The target is a DUF4019 domain-containing protein from Alphaproteobacteria, possibly just one domain of it.

Target sequence: MHRIATIIAAVALLAGCSMKADMDAGSKAIAAFHRDVDAGQYQKVWAESATDMKGSTPADRLAALLDAVHRKLGRFRSGSQVGFNDNVSGAGHTLSVTYEARYEKGAATEQFVFRMDGNRALLAGYHINSDALILG

The site combines a largely hydrophobic helical stretch at the N-terminus with nearby strands. Facing it is a 92-residue, three-helix minibinder.

Starting binder: SKEVVKKKREAFVKFFKKSKELVKDMVKIALPILDDDDKKEFKKIMDDYFNTFDQLMNELEKSKSEETLDKVIDELFANQEKAFLKLLEMAQ

A model of the two together, with the target as the first chain:
């Protein structure tokens, strides 16, 4: 029986399958994030976030940022995940996503950090870069 | 936009190329351990995987729209899952 040999090759393929699952969870979390921000549900975004986010960012500070995004950029329209980093280490499991977003009033580059918890991606960090936030 | 499509294409090309190299390295480790009957079956599974992978990577590198990119990316992941499941069946 040569289970060890077949398991070695299967583990390499499983890593790709695990990445797909992580990316799908991240995609769902990003969609939910944009829906919640469009709906003005900023406290919900904070309440459902990872302990990382709650420990570093008070609820009112996150709400102020997300409200500014909503006021200055308008409604979310579309986006694409254009960069990924899936990190599994002694510090835990995080997924970083670079997201190119189109809002009613302009384009934005969004950086998401998710703490992976089973099949859920919990927001651990958020950053946004857009000319529309500066200029208008 | 063309820049967003290019960024996405480059990210996934890099990811799948790295994934292929890992699989190639693991196949090199696994192959000498197998007896002749298991070798034949394992080689068939992995040859099918690599042949499909190489075809899809060529399509990925030629992709010019996000719609085409997303379709090919899904097929690349499906190819990995298919090979993974076949190896699990072989291992029992």
């Amino acid at each position: 029986m040569h289970r060890i040999a077949t398991i070695i090759a299967a583990v390499a393929l499983l890593a790709g399958c695990s990445m797909k699952a992580d990316m799908d969870a991240g995609s769902k979390a990003i969609a939910a994030f944009h829906r919640d921000v469009d709906a003005g549900q900023y406290q919900k975004v904070w309440a459902e976030s990872a302990t990382d986010m709650k420990g570093s960012t008070p609820a009112d500070r996150l709400a102020a940022l997300l409200d500014a995004v909503h006021r200055k950029l308008g409604r979310f329209r579309s986006g694409s995940q254009v960069g990924f980093n899936d990190n599994v280490s002694g510090a835990g499991h995080t997924l970083s996503v670079t997201y190119e977003a189109r809002y009613e009033k302009g384009a934005a580059t969004e950086q998401f950090v998710f703490r992976m918890d089973g099949n859920r991606a919990l927001l651990a960090g958020y950053h946004i870069n857009s000319d529309a936030l500066i200029l208008g | 936009s063309k820049e967003v499509v290019k960024k996405k294409r480059e990210a996934f090309v890099k990811f799948f190329k790295k994934s292929k190299e890992l699989v190639k390295d693991m196949v090199k480790i696994a192959l000498p351990i197998l007896d002749d009957d298991d070798k034949k079956e394992f080689k068939k599974i992995m040859d099918d995987y690599f042949n499909t992978f190489d075809q899809l990577m060529n399509e990925l590198e030629k992709s010019k729209s996000e719609e085409t990119l997303d379709k090919v990316i899904d097929e690349l992941f499906a190819n990995q899952e298919k090979a993974f499941l076949k190896l699990l069946e072989m291992a029992q």

All structures and binding outcomes here are computed, not measured. Each variant mutates the incumbent, the best binder so far, and is compared with it.

## Variant 1: positions 26 and 84

Binder Met26 rests on target Ile8 and Ala12, and binder Phe84 on target Ala10, Leu13 and Leu14. Is M26S with F84L deleterious to binding?

Result: No, the pair is predicted to be advantageous and is carried forward. Ser26 keeps only Ile8, Leu84 keeps all three partners, and binder Met90 gains a backbone hydrogen bond to target His2. Smaller side chains may seat the helix better, but neither mutation can be credited alone.

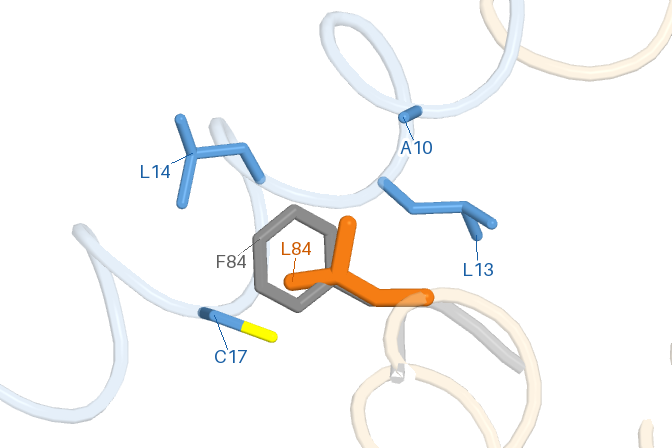
F84L beside target Ala10, Leu13 and Leu14, with the old side chain gray, the new orange and target residues blue. The close-ups each come from a single predicted structure, whose polar contacts are dashed; the discussion ignores those that don't recur across predictions.

## Variant 2: position 4

Binder Val4 lies against target Glu100. What does V4T do to affinity?

Result: Predicted affinity is essentially unchanged, so valine stays. Threonine keeps the contact and adds a hydrogen bond to Glu100, which may merely replace one with water.

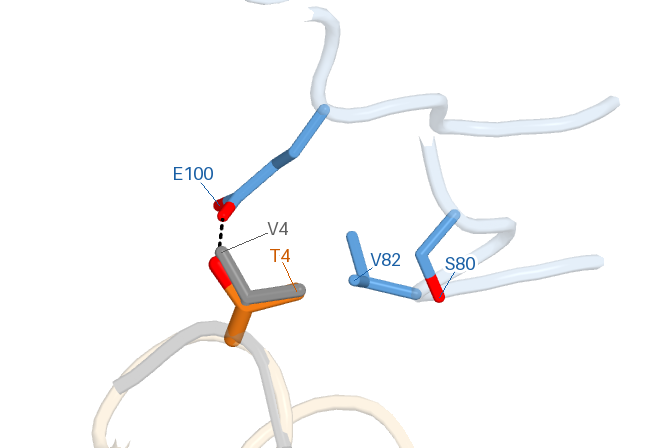
V4T near target Ser80, Val82 and Glu100.

## Variant 3: positions 12 and 80

Binder Phe12 meets target Met23 and Phe84, while binder Gln80 meets target Leu13. Following F12M and Q80S, how does binding compare with the incumbent's?

Result: It is predicted to be worse, and both are discarded. Met12 keeps both partners, but Ser80 only grazes target Leu13 and Cys17. Either the lost ring or the shorter reach could be responsible.

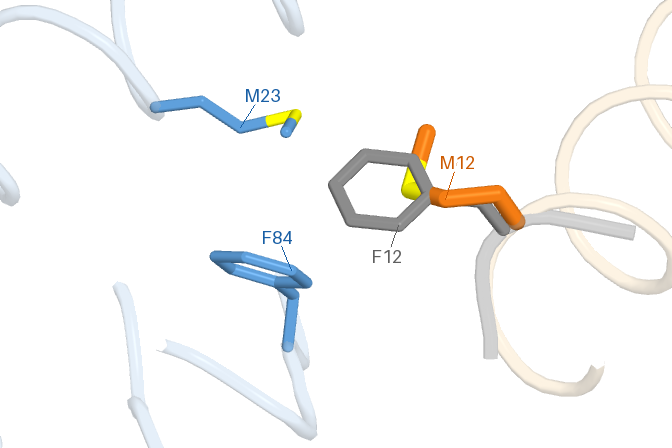
F12M beside target Met23 and Phe84.

## Variant 4: position 80

Binder Gln80 touches target Leu13. With Q80M, does binding drop?

Result: No, predicted binding climbs, making this the incumbent. Met80 covers target Leu13 and Gly16, and binder Phe77 now reaches Gly16 too. A flexible nonpolar chain probably suits this greasy surface better than an amide.

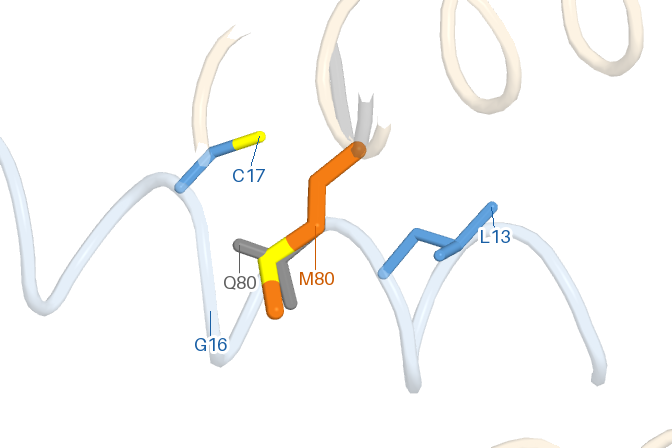
Q80M beside target Leu13, Gly16 and Cys17.

## Variant 5: positions 11 and 77

Binder Ala11 skims target Val82, Gly83 and Phe84; binder Phe77 sits on target Gly16 and Lys20. Is A11G with F77W deleterious?

Result: Yes, the prediction worsens, and neither is kept. Gly11 skims only Val82, Trp77 trades Gly16 for target Met23, and binder Lys8 gains a hydrogen bond to target Ser80. The larger ring may fit poorly, or glycine may loosen the binder's first helix.

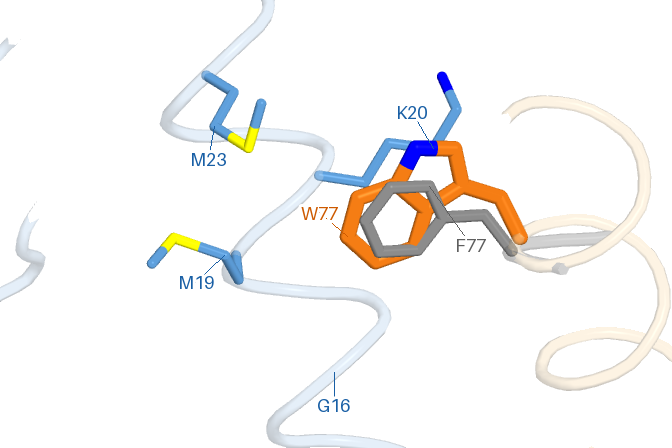
F77W among target Gly16, Met19, Lys20 and Met23.

## Variant 6: position 38

In the incumbent, binder Asp38 contacts target His2. What does D38E do to affinity?

Result: Computed affinity barely moves, so aspartate remains. Glu38 keeps the contact and adds a hydrogen bond to His2, perhaps too exposed to count for much.

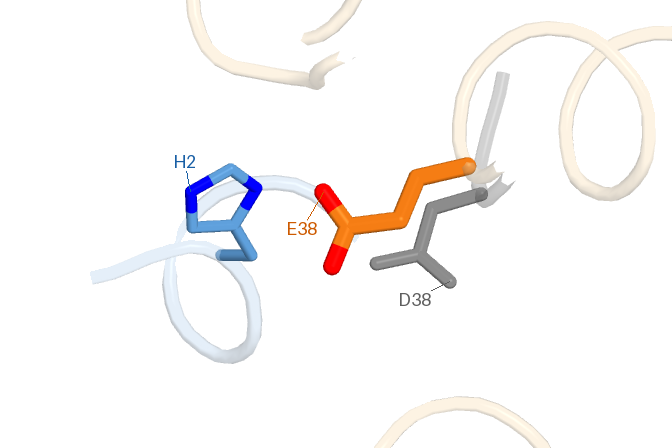
D38E beside target His2.

## Variant 7: position 84

Binder Leu84 nestles against target Ala10, Leu13 and Leu14. Following L84D, how does binding compare?

Result: Modelled binding is weaker, and leucine stays. Asp84 retains only Leu13, and binder Asp38 loses target His2. A short, charged side chain probably covers this hydrophobic patch poorly and is costly to strip of water.

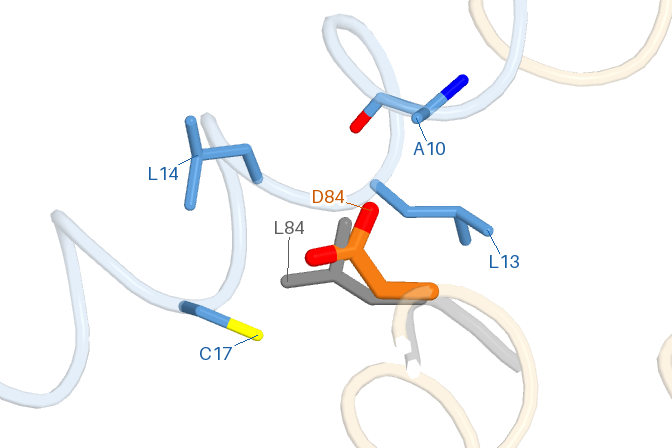
L84D near target Ala10, Leu13 and Leu14.

## Variant 8: positions 15 and 65

Binder Phe15 touches target Met19 and Phe84; binder Ser65, in a loop, has no lasting target contact. With F15Y and S65T, does binding drop?

Result: No, it is predicted to hold steady, and the incumbent stands. Tyr15 keeps both partners and Thr65 still has none, so the retained ring presumably does the same job.

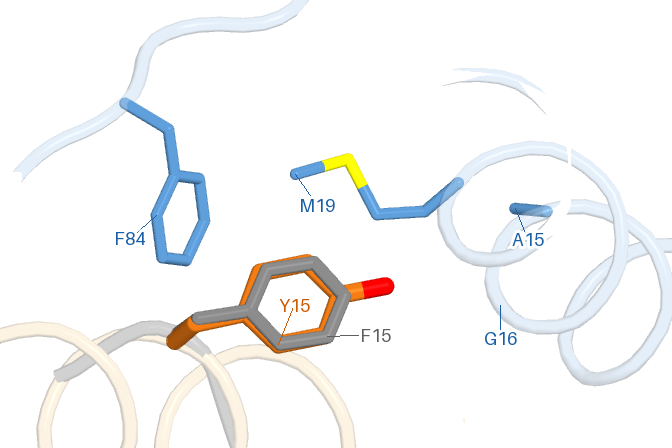
F15Y beside target Met19 and Phe84.

## Variant 9: position 33

Binder Ile33, on the first helix, rests on target Ala5. Is I33L deleterious?

Result: No, it is neutral in the prediction and is not adopted. Leu33 touches target Met1 as well as Ala5, but a chain end may be too mobile to add much.

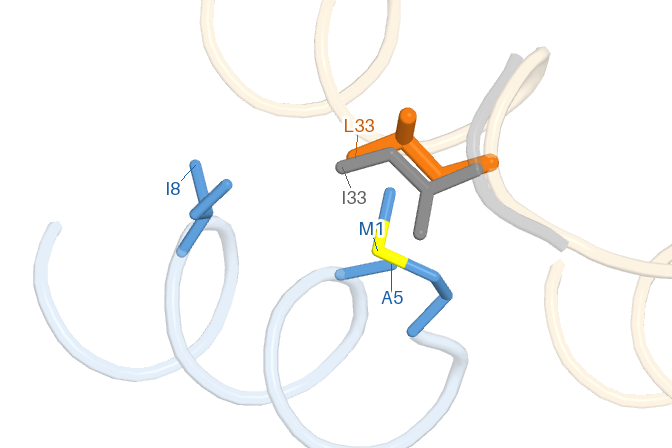
I33L near target Met1, Ala5 and Ile8.

## Variant 10: positions 42 and 77

Binder Phe42 covers target Thr6 and Ala9, and binder Phe77 covers target Gly16 and Lys20. What do F42T and F77Q do to affinity?

Result: They lower predicted affinity sharply and are rejected. Thr42 has no stable contact and Gln77 keeps only Lys20, although binder Ala91 gains Thr6. Losing two aromatic rings probably removes much hydrophobic burial, in unknown shares.

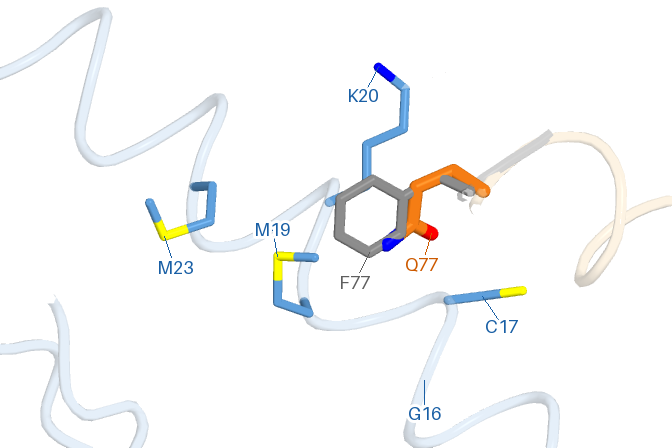
F77Q near target Gly16 and Lys20.

## Variant 11: positions 34 and 77

Binder Leu34, in a loop, touches target His2 and Ala5, while binder Phe77 spans target Gly16 and Lys20. Following L34N and F77L, how does binding compare?

Result: It is predicted to be far worse, so the incumbent remains. Asn34 loses steady contact and Leu77 keeps only Lys20. Binder Ile33 shifts from Ala5 to His2, and binder Leu87 loses target Ala10. The grip seems to loosen at both ends of the target helix.

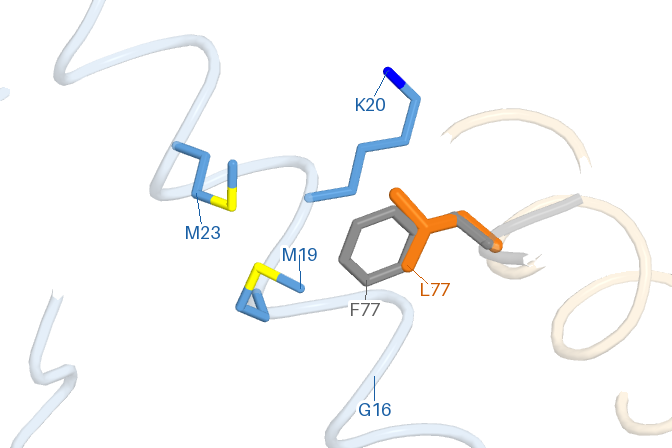
F77L near target Gly16 and Lys20.

## Variant 12: positions 7 and 8

Binder Lys7 and Lys8 both lie on target Val82, and Lys7 forms a salt bridge with target Glu100. With K7L and K8E, does binding drop?

Result: Yes, predicted binding drops steeply, and both lysines stay. Leu7 keeps Val82 without the salt bridge, Glu8 only brushes target Ser80 through Val82, and binder Phe77 loses target Gly16. Turning this positive patch negative near Glu100 is a plausible cause, though the mutations are not separated.

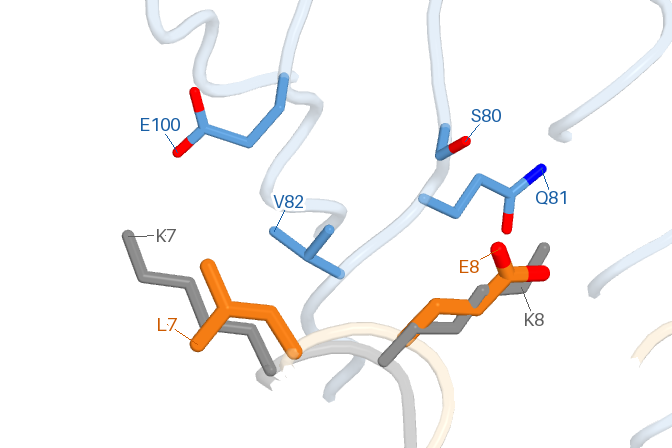
K7L and K8E near target Ser80, Gln81, Val82 and Glu100.

## Variant 13: position 66

Binder Glu66 hydrogen-bonds to target Ser80. Is E66L deleterious?

Result: No, the computed effect is neutral, and the incumbent is unchanged. Leu66 hardly reaches Ser80, but binder Lys8 takes up a hydrogen bond to it and binder Phe77 gains target Met23, which may compensate.

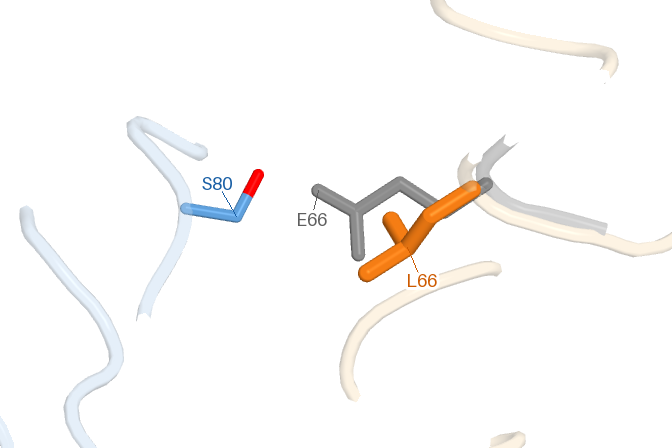
E66L beside target Ser80.

## Variant 14: position 34

Binder Leu34 leans on target His2 and Ala5. What does L34S do to affinity?

Result: Predicted affinity stays about level, and leucine is retained. Ser34 only grazes Ala5, and binder Ile33 moves from Ala5 to target Ile4. Leucine's contacts seem dispensable, which points toward F77L in variant 11, although asparagine may behave differently from serine.

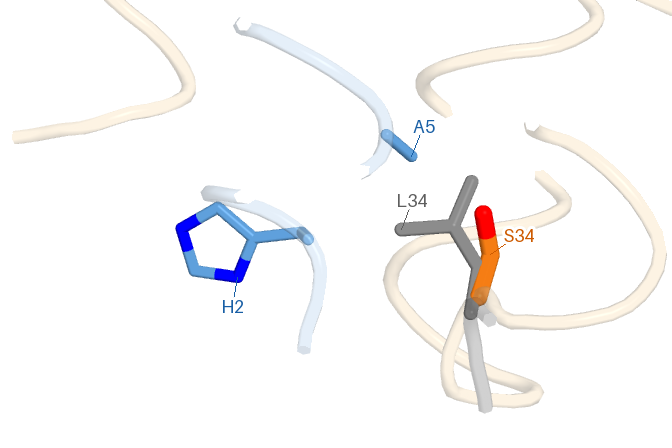
L34S near target His2 and Ala5.

## Variant 15: positions 19 and 33

Binder Ser19 makes no consistent target contact, and binder Ile33 touches target Ala5. Following S19H and I33L, how does binding compare?

Result: It is predicted to be better, and both mutations enter the incumbent. His19 hydrogen-bonds to the backbone of target Ala12 and Gly16 and lies against Leu13 and Gly16. Leu33 adds target Met1, while binder Val23 loses Ala12. Since I33L alone is neutral, histidine probably supplies the gain, reaching backbone that the target's small residues leave accessible.

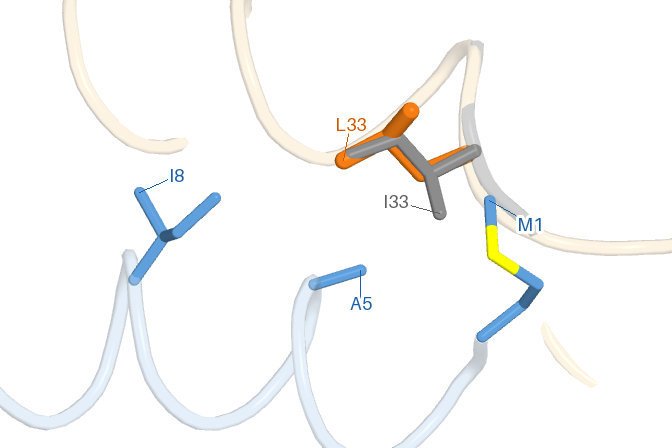
I33L near target Met1, Ala5 and Ile8.

## Variant 16: position 84

In the new incumbent, binder Leu84 still contacts target Ala10, Leu13 and Leu14. With L84D, does binding drop?

Result: Yes, predicted binding falls, and leucine stays. Asp84 again holds only Leu13, reinforcing the inference that this patch needs nonpolar cover.

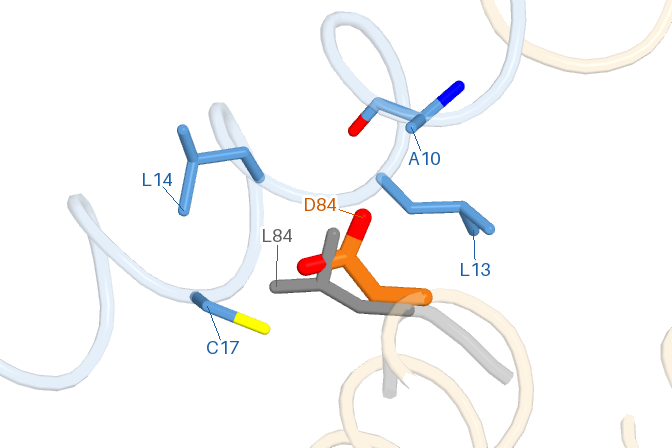
L84D beside target Ala10, Leu13 and Leu14.

## What this target wants

The best design is variant 15, carrying S19H, M26S, I33L, Q80M and F84L. It is predicted to bind far better than the starting binder, with a confidently modelled interface.

Final binder: SKEVVKKKREAFVKFFKKHKELVKDSVKIALPLLDDDDKKEFKKIMDDYFNTFDQLMNELEKSKSEETLDKVIDELFANMEKALLKLLEMAQ

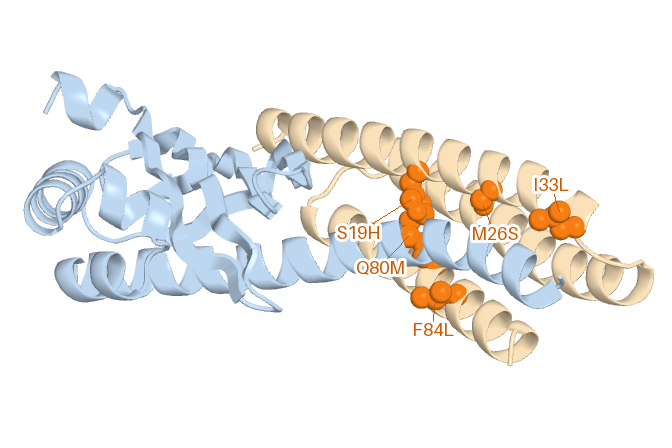
The whole final complex, with the target pale blue, the binder pale orange and side chains that differ from the start as orange spheres.

The predictions favor nonpolar cover along the target helix, especially around target Leu13: methionine at binder position 80 and leucine at 84, with histidine at 19 reaching the target backbone. They also favor keeping binder Phe12, Phe42 and Phe77, plus Lys7 and Lys8 against the strands, although these are tested only in paired mutations. Every replacement of Phe77 loses its contact with target Gly16.

Binder positions 4, 15, 33, 34, 38 and 66 each tolerate a substitution, and new hydrogen bonds from 4 or 38 bring no predicted benefit. The changes to avoid are aspartate at binder position 84, removing the rings at 42 and 77 together, and stripping the positive charge that faces target Glu100.